# A nanobody against an Immunity protein 25 domain-containing protein

The target, an Immunity protein 25 domain-containing protein from Bacteroidota: MKSEFHSVINEFQRLLNEYNFKCPKKLWYDDLICLSKHIIDIYYCYIIARVYKHNGSLEVTMWVGVIDRPDDGLENLSANIKIQIGYNQTCDETFFKECEGKIVNIIESGSLVNLINVSQIEMKTPSFHNGRYEVFTLYLMPFYKMVLEQANYNKKILNSKKNCRVIIENIFNNNLSGEMKMFFDKLGLNSTIDIIWELCYIYSL

The starting nanobody, numbered sequentially along its chain: QVQLQESGGGLVQAGGSLRLSCAASGNLSSIYYIGWYRQAPGKEREFVAAIERNGNTNYADSVKGRFTISRDNAKNTVYLQMNSLKPEDTAVYYCASRAHGYWGQGTQVTVSS

Co-folded model of the target and the binder:
């Protein structure tokens, strides 16, 4: 257990040393470690590394929220953005290094700040009850899923900003209704292209 | 794609100051996170300082209080102000976005005692 926690911290030394992540001891648990980083305003990024004791599998997630620590319940209550970075049934030496690489790419892209800025848009709709942390799940991810479907999950199409732009424009103009349409009309076409491309980039990693 | 070019290196006496510049050939605003790294002969490349588009900065312990990183997106340039230079600061200095693989060619800084 203690050696397991030391190993996880050692695997994420770039995050601690170069990217302003911290690992306060109050966020340590037997089967979970959390790194935290201030992003902008009241928003923090959290990296949660978890070991599932029943089968030894590993999971690394990144999420953005407004509280200074996660726990099992807080993830669902306060997360504006949640991204699975990696999942592995077996611990191999490359897993955490690959996870660190994806995290670094997301941080260096500026995608989190862009997603935070869009997530602050308030909507007065029946589905928008909890304010600032629902934009991602109610509007951004559903739009991104429509992009996946229209691209027929083709990775070559999804990895091309030019092709994604065409798909995004088509959905924006022709495939939105109800609260989705209200939100994206408020956001505007150019901002929609930019923010949905950020999701395409993140999930192509 | 963005190309990075360092300038401002040279020979300086210990205790002196030097300002390095990193000019981007493309839109610097498209690079959220950019940093300075250095490599002395026979040593591994090490982190010096980094700046995010939102203004956040981070420094290696060995340079805190002496070095200041800044960026000017309108001029497409990142700066490293180096004060109170020491002989151990002697190295080739690179500006980079490591995750994107954007690296400059490097500029030599030599600090004489």
């Amino acid at each position: 257990m203690k050696s397991e926690f030391h190993s996880v911290i050692n695997e994420f030394q770039r995050l601690l040393n170069e990217y302003n992540f911290k690992c306060p001891k109050k966020l340590w648990y037997d089967d979970l470690i959390c790194l935290s980083k201030h992003i902008i305003d009241i928003y923090y990024c959290y990296i949660i590394a978890r070991v599932y004791k029943h089968n030894g599998s590993l999971e690394v997630t990144m999420w953005v929220g407004v509280i200074d620590r996660p726990d099992d319940g807080l993830e669902n209550l306060s997360a504006n953005i949640k991204i699975q970075i990696g999942y592995n049934q077996t611990c191999d030496e490359t897993f955490f290094k690959e996870c660190e690489g994806k995290i670094v790419n997301i941080i260096e892209s500026g995608s989190l700040v862009n997603l935070i800025n869009v997530s602050q848009i308030e909507m007065k709709t029946p589905s928008f009850h909890n304010g600032r942390y629902e934009v991602f799940t109610l509007y951004l991810m559903p739009f991104y899923k429509m992009v996946l479907e229209q691209a027929n999950y083709n990775k070559k199409i999804l990895n091309s900003k030019k092709n994604c732009r065409v798909i995004i424009e088509n959905i924006f103009n022709n495939n939105l209704s109800g609260e989705m349409k209200m939100f994206f009309d408020k956001l505007g076409l150019n901002s929609t292209i930019d923010i949905i491309w950020e999701l395409c980039y993140i999930y192509s990693l | 794609q963005v190309q990075l070019q360092e300038s401002g290196g040279g020979l300086v006496q210990a205790g002196g100051s030097l300002r390095l510049s990193c000019a981007a050939s493309g839109n610097l605003s498209s690079i959220y996170y950019i940093g300075w790294y250095r490599q002395a002969p026979g040593k591994e490349r090490e982190f010096v300082a980094a700046i995010e588009r939102n203004g956040n900065t981070n420094y290696a312990d060995s340079v805190k209080g002496r070095f200041t990183i800044s960026r000017d997106n309108a001029k497409n340039t990142v700066y490293l102000q180096m004060n109170s230079l020491k002989p151990e600061d002697t190295a080739v200095y690179y500006c980079a976005s490591r995750a994107h693989g954007y690296w400059g060619q490097g500029t030599q800084v030599t600090v004489s005692s």

All structures and outcomes here are computed predictions, not measurements.

## The CDR loops around target E18, K37 and E108

Take the binder mutations Y33->N/E52->G: good idea or bad idea for binding?

Result: Bad idea; predicted binding drops. In the starting design, binder Y33 hydrogen-bonds to the backbone of target E18 and rests against Y19 and E108, while binder E52 forms a salt bridge with target K37. The shorter replacements probably give up these contacts, though the variant cannot be placed reliably. The starting design remains the current lead.

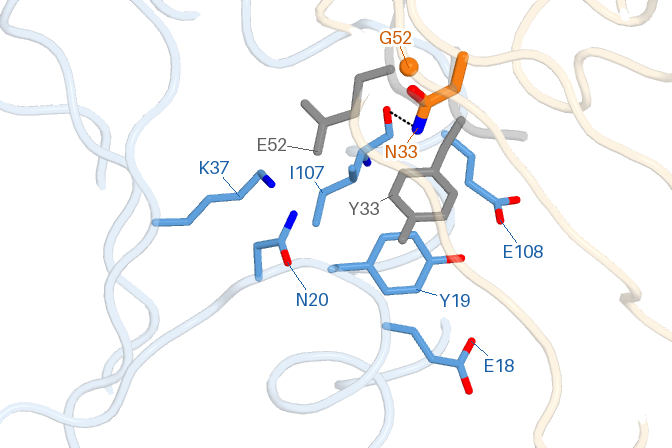
Y33->N/E52->G near target E18, Y19, K37 and E108, with old side chains gray, new ones orange and target residues blue. The close-ups each come from a single predicted structure, whose polar contacts are dashed; the text follows the consensus of the predictions, so the two can differ.

What is your best estimate: does Y32->W/R98->I strengthen, weaken or preserve binding?

Result: Weakens, by this prediction. Binder Y32 lies across target E108, S109, G110 and V113, and binder R98 pairs with the charge of target E18. Tryptophan may be too bulky for that surface, and isoleucine cannot form a salt bridge, but the new contacts are uncertain.

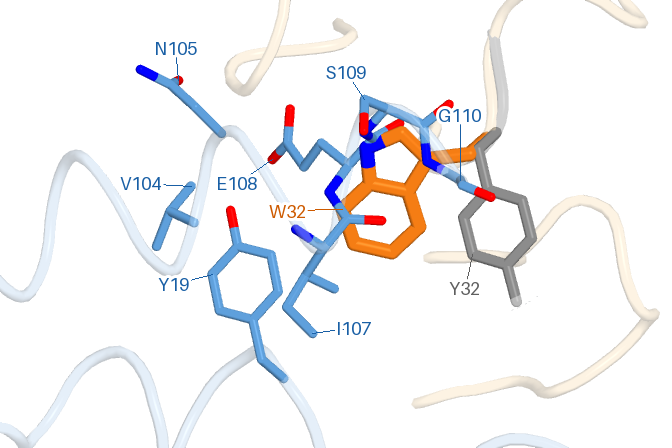
Y32->W overlaid on the earlier pose, beside target E108, S109 and G110.

Is binding preserved, improved or reduced following Y32->F/Y33->D?

Result: Reduced, as modelled. No dependable structure emerges. Phenylalanine keeps the ring at binder position 32, whereas aspartate at 33 would put a negative charge near target E18 and E108. Repulsion is plausible, although neither mutation is tested alone.

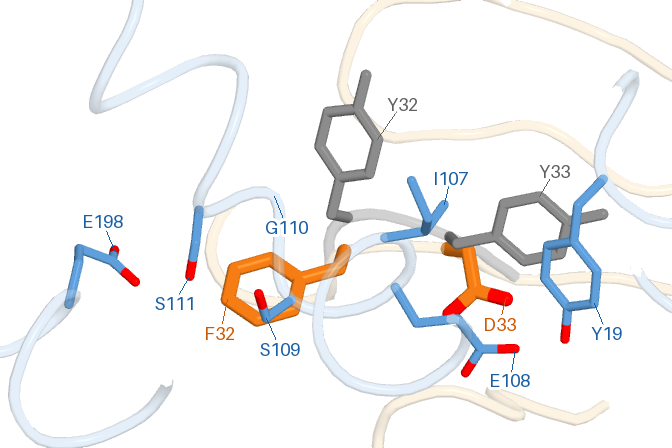
Y32->F/Y33->D overlaid on the earlier pose, with target Y19, E108 and S109.

Does T57->L/R98->N give better affinity than the current lead has?

Result: No, poorer predicted affinity. Binder T57 only grazes target N20, so leucine may have little to gain there. Asparagine at binder position 98 removes the charge that pairs with target E18. How the variant sits is unresolved.

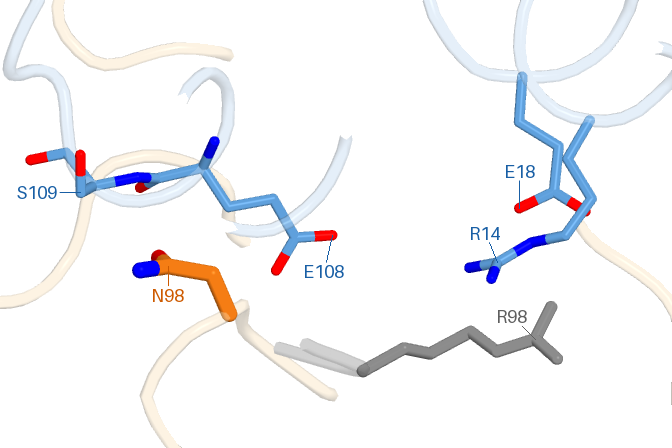
R98->N overlaid on the earlier pose, near target R14 and E18.

True or false: N56->K/T57->N strengthens binding.

Result: False; computed binding gets weaker. Binder N56 brushes target H38 and I39, and binder T57 is similarly peripheral. These light contacts do not explain the loss, and the variant offers no trustworthy geometry.

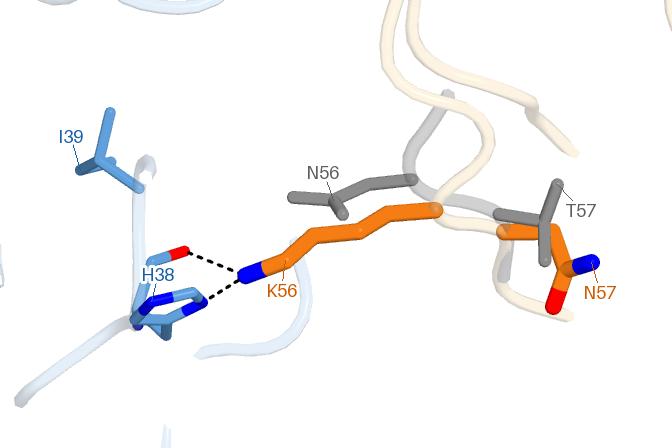
N56->K/T57->N beside target H38 and I39.

How about Y32->H/T57->S: good idea or bad idea?

Result: Bad idea; binding is expected to drop. At binder position 32, a smaller, more polar ring may cover the target's E108 to G110 stretch less well than tyrosine. With the new arrangement unclear, serine could also share the blame.

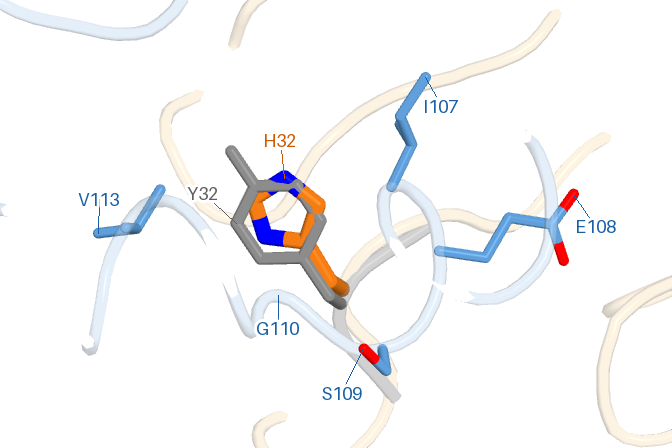
Y32->H with target E108, S109, G110 and V113.

Would you estimate that Y33->F/E52->Y strengthens, weakens or preserves binding?

Result: Weakens, by the computed estimate. Phenylalanine lacks the hydroxyl that binder Y33 presumably offers to the backbone of target E18, and tyrosine cannot keep the salt bridge to target K37. Lacking a reliable pose or single mutants, we cannot separate the two effects.

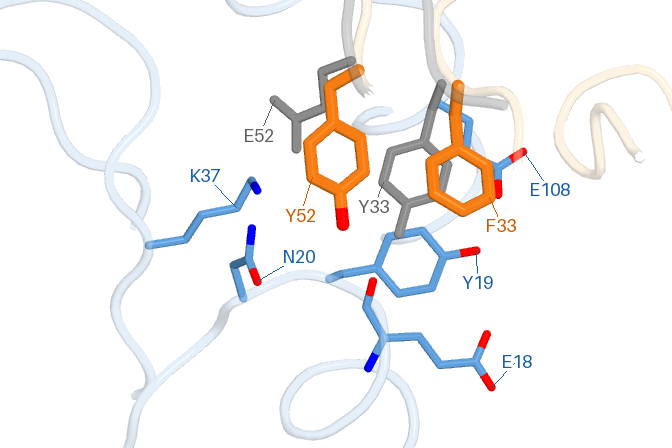
Y33->F/E52->Y overlaid on the earlier pose, near target E18, Y19 and K37.

After Y33->F/R98->Y, is binding preserved, improved or reduced?

Result: Reduced, in the prediction. Both original binder residues engage target E18, one through its backbone and the other through its charge. Losing both links may be costly, though where the new rings settle is unknown. The starting design is still the current lead.

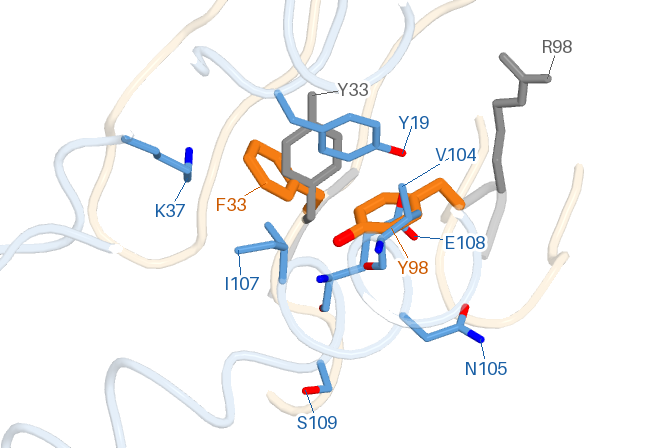
Y33->F/R98->Y overlaid on the earlier pose, with target Y19, K37 and E108.

Does Y33->R/A99->L offer better affinity than the current lead?

Result: Yes, better predicted affinity. Binder R33 keeps tyrosine's hydrogen bond to the target E18 backbone and its packing against Y19 and E108, and adds a salt bridge to E108, despite the like charge of target K37 nearby. Binder L99 loses alanine's backbone hydrogen bond to target E108 but extends its packing to N105 and S109.

Elsewhere, binder N58 trades hydrogen bonds to the backbones of target N17 and E18 for contact with Y19. The new charge pair, the broader packing or both may explain the gain. This variant becomes the current lead.

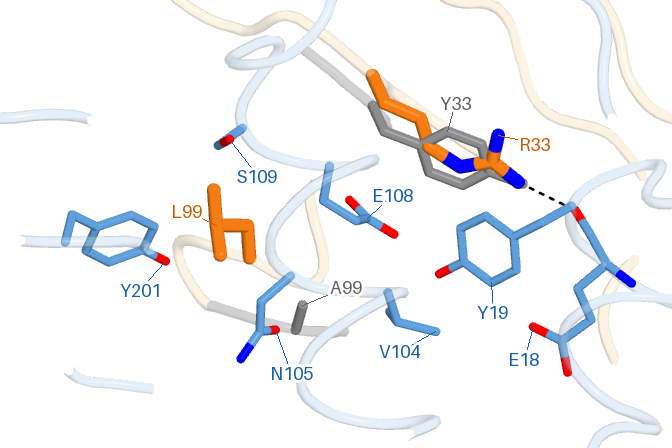
Y33->R/A99->L among target E18, Y19, N105, E108 and S109.

True or false: Y32->V/N58->F strengthens binding.

Result: False; predicted binding gets far weaker. Valine probably cannot span the surface that binder Y32 covers, and phenylalanine may crowd target Y19 and N20, where binder N58 rests. Both ideas are tentative, since no convincing complex emerges.

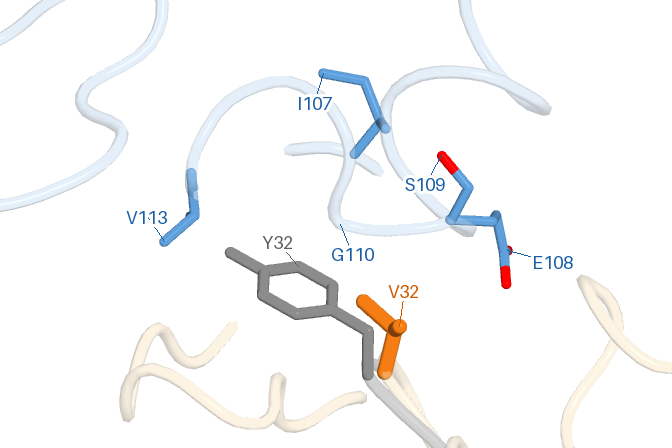
Y32->V overlaid on the earlier pose, beside target E108, S109, G110 and V113.

Now R33->Y/R98->E: good idea or bad idea for binding?

Result: Bad idea; modelled binding drops sharply. This step removes the binder arginines that pair with target E108 and E18, and would set a glutamate near E18. The variant's position is uncertain, but a poorer charge match is a reasonable inference.

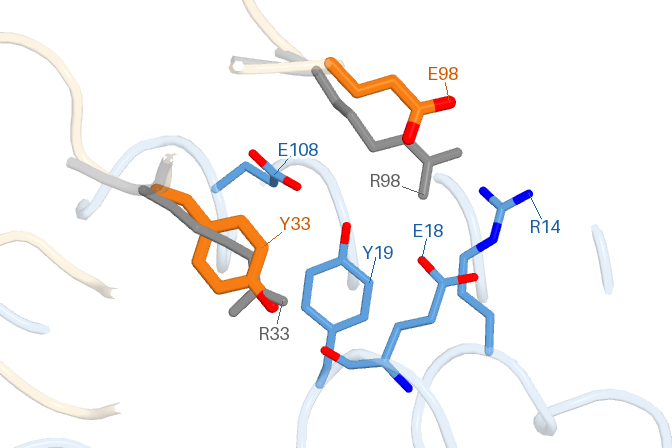
R33->Y/R98->E overlaid on the earlier pose, with target R14, E18, Y19 and E108.

Your best estimate, please: does R33->M/L99->I strengthen, weaken or preserve binding?

Result: Weakens greatly, by this prediction. Methionine is long, but it can supply neither arginine's salt bridge to target E108 nor its side-chain hydrogen bonds. Isoleucine branches closer to the backbone than leucine and may fit target N105 and S109 less well. Neither can be located with confidence, and the current lead keeps R33 and L99.

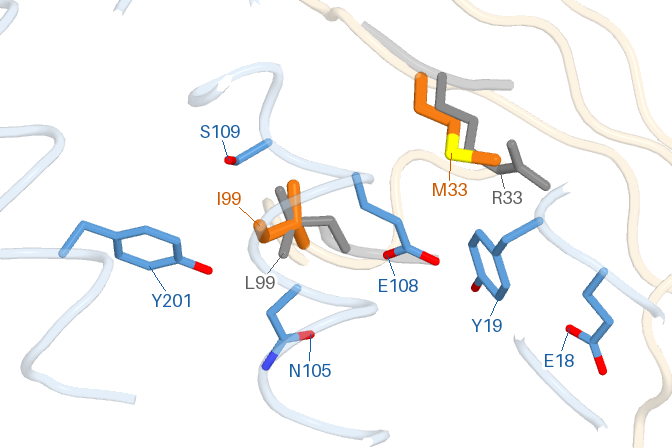
R33->M/L99->I near target E18, N105, E108 and S109.

## The patch at target Y19, N20 and K37

Is binding preserved, improved or reduced following S30->T/N58->D?

Result: Improved, as computed. Binder D58 stays against target Y19 and N20 and gains a salt bridge with K37. Meanwhile binder E52 loses its own bridge to that lysine, binder N54 its hydrogen bond to the target I39 backbone, and binder Y32 its contact with target V113.

Binder position 30 makes no lasting contact before or after, so D58 is the likelier contributor, though this step does not isolate it. Both mutations join the current lead.

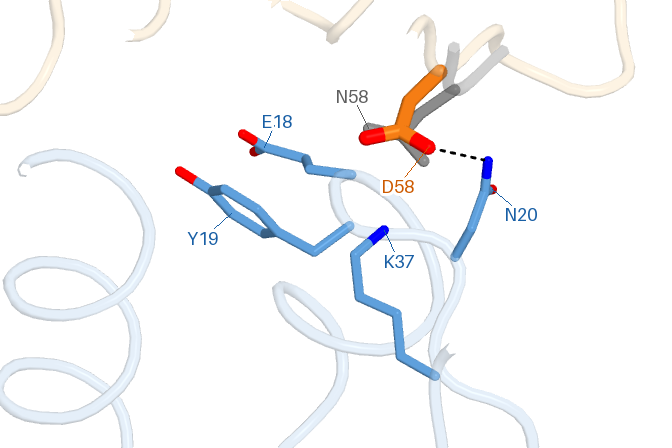
N58->D with target E18, Y19, N20 and K37.

## CDR3 beside target N105 and Y201

Does T57->S/L99->Y give better affinity than the current lead has?

Result: No, poorer expected affinity. Binder Y99 keeps contact with target E108 and S109 and reaches Y201, packing against it and forming a hydrogen bond, but gives up N105. Binder position 57 stays out of steady contact.

Binder Y32 and N54 even regain their links to target V113 and I39, so the contacts do not readily explain the decline. Neither mutation is kept.

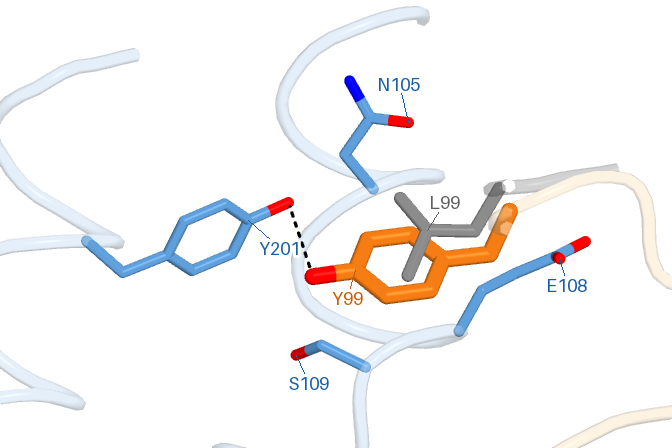
L99->Y among target N105, E108, S109 and Y201.

## CDR2 along the target strand from K37 to I40

True or false: E52->Y/N54->V strengthens binding.

Result: True, predicted binding improves. In the current lead, binder E52 and N54 only skim the target. The new Y52 hydrogen-bonds to target K37 and leans on I107, while V54 meets target I40, so both offer nonpolar surface to isoleucines. The backbones of binder Y59 and L99 gain hydrogen bonds to target N20 and E108 respectively, and binder R98 loses its salt bridge to target E18. Both mutations are kept.

Recall that E52->Y fares worse alongside Y33->F. Here its partner mutation differs and binder D58 already pairs with target K37, which may free position 52 for packing.

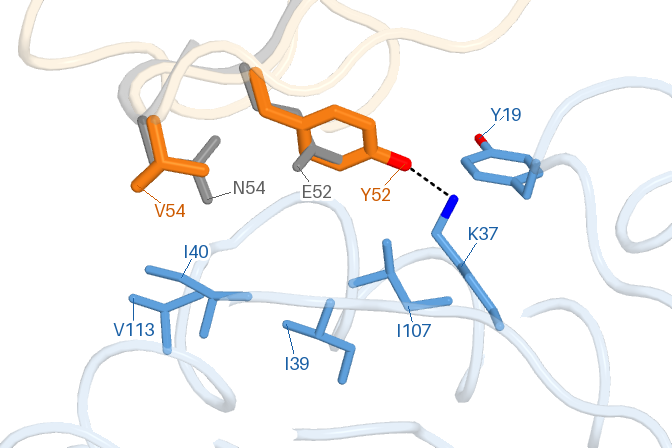
E52->Y/N54->V beside target K37, I39, I40 and I107.

## The whole interface

The best design overall carries S30->T/Y33->R/E52->Y/N54->V/N58->D/A99->L. Its predicted binding is far better than the starting design's, and its interface is modelled with moderate confidence.

Its sequence: QVQLQESGGGLVQAGGSLRLSCAASGNLSTIYRIGWYRQAPGKEREFVAAIYRVGNTDYADSVKGRFTISRDNAKNTVYLQMNSLKPEDTAVYYCASRLHGYWGQGTQVTVSS

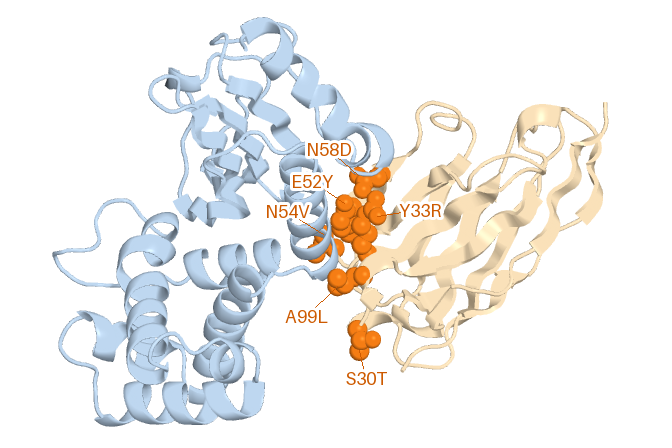
The final complex, with the target pale blue, the binder pale orange and side chains that differ from the start as orange spheres.

So what does this target want? Around target E108, the predictions favor a binder with tyrosine at 32 for broad packing, arginine at 33 to pair with E108 while bonding to the target E18 backbone, and leucine at 99 against target N105 and S109. Binder framework residue F47 rests on target E18 in both the starting and final designs.

Around target K37, they favor a small acidic side chain at binder position 58, a hydrogen-bonding aromatic at 52 and a compact hydrophobe at 54. Binder N56 and Y59 add hydrogen bonds to target I39 and N20.

The predictions argue against replacing binder Y32, putting acidic or shortened side chains at 33, or exchanging L99 for isoleucine or tyrosine. Every variant that replaces binder R98 also fares worse, although the best design does without its salt bridge. Because all mutations come in pairs, these preferences are best read as favored combinations whose value may depend on their neighbors.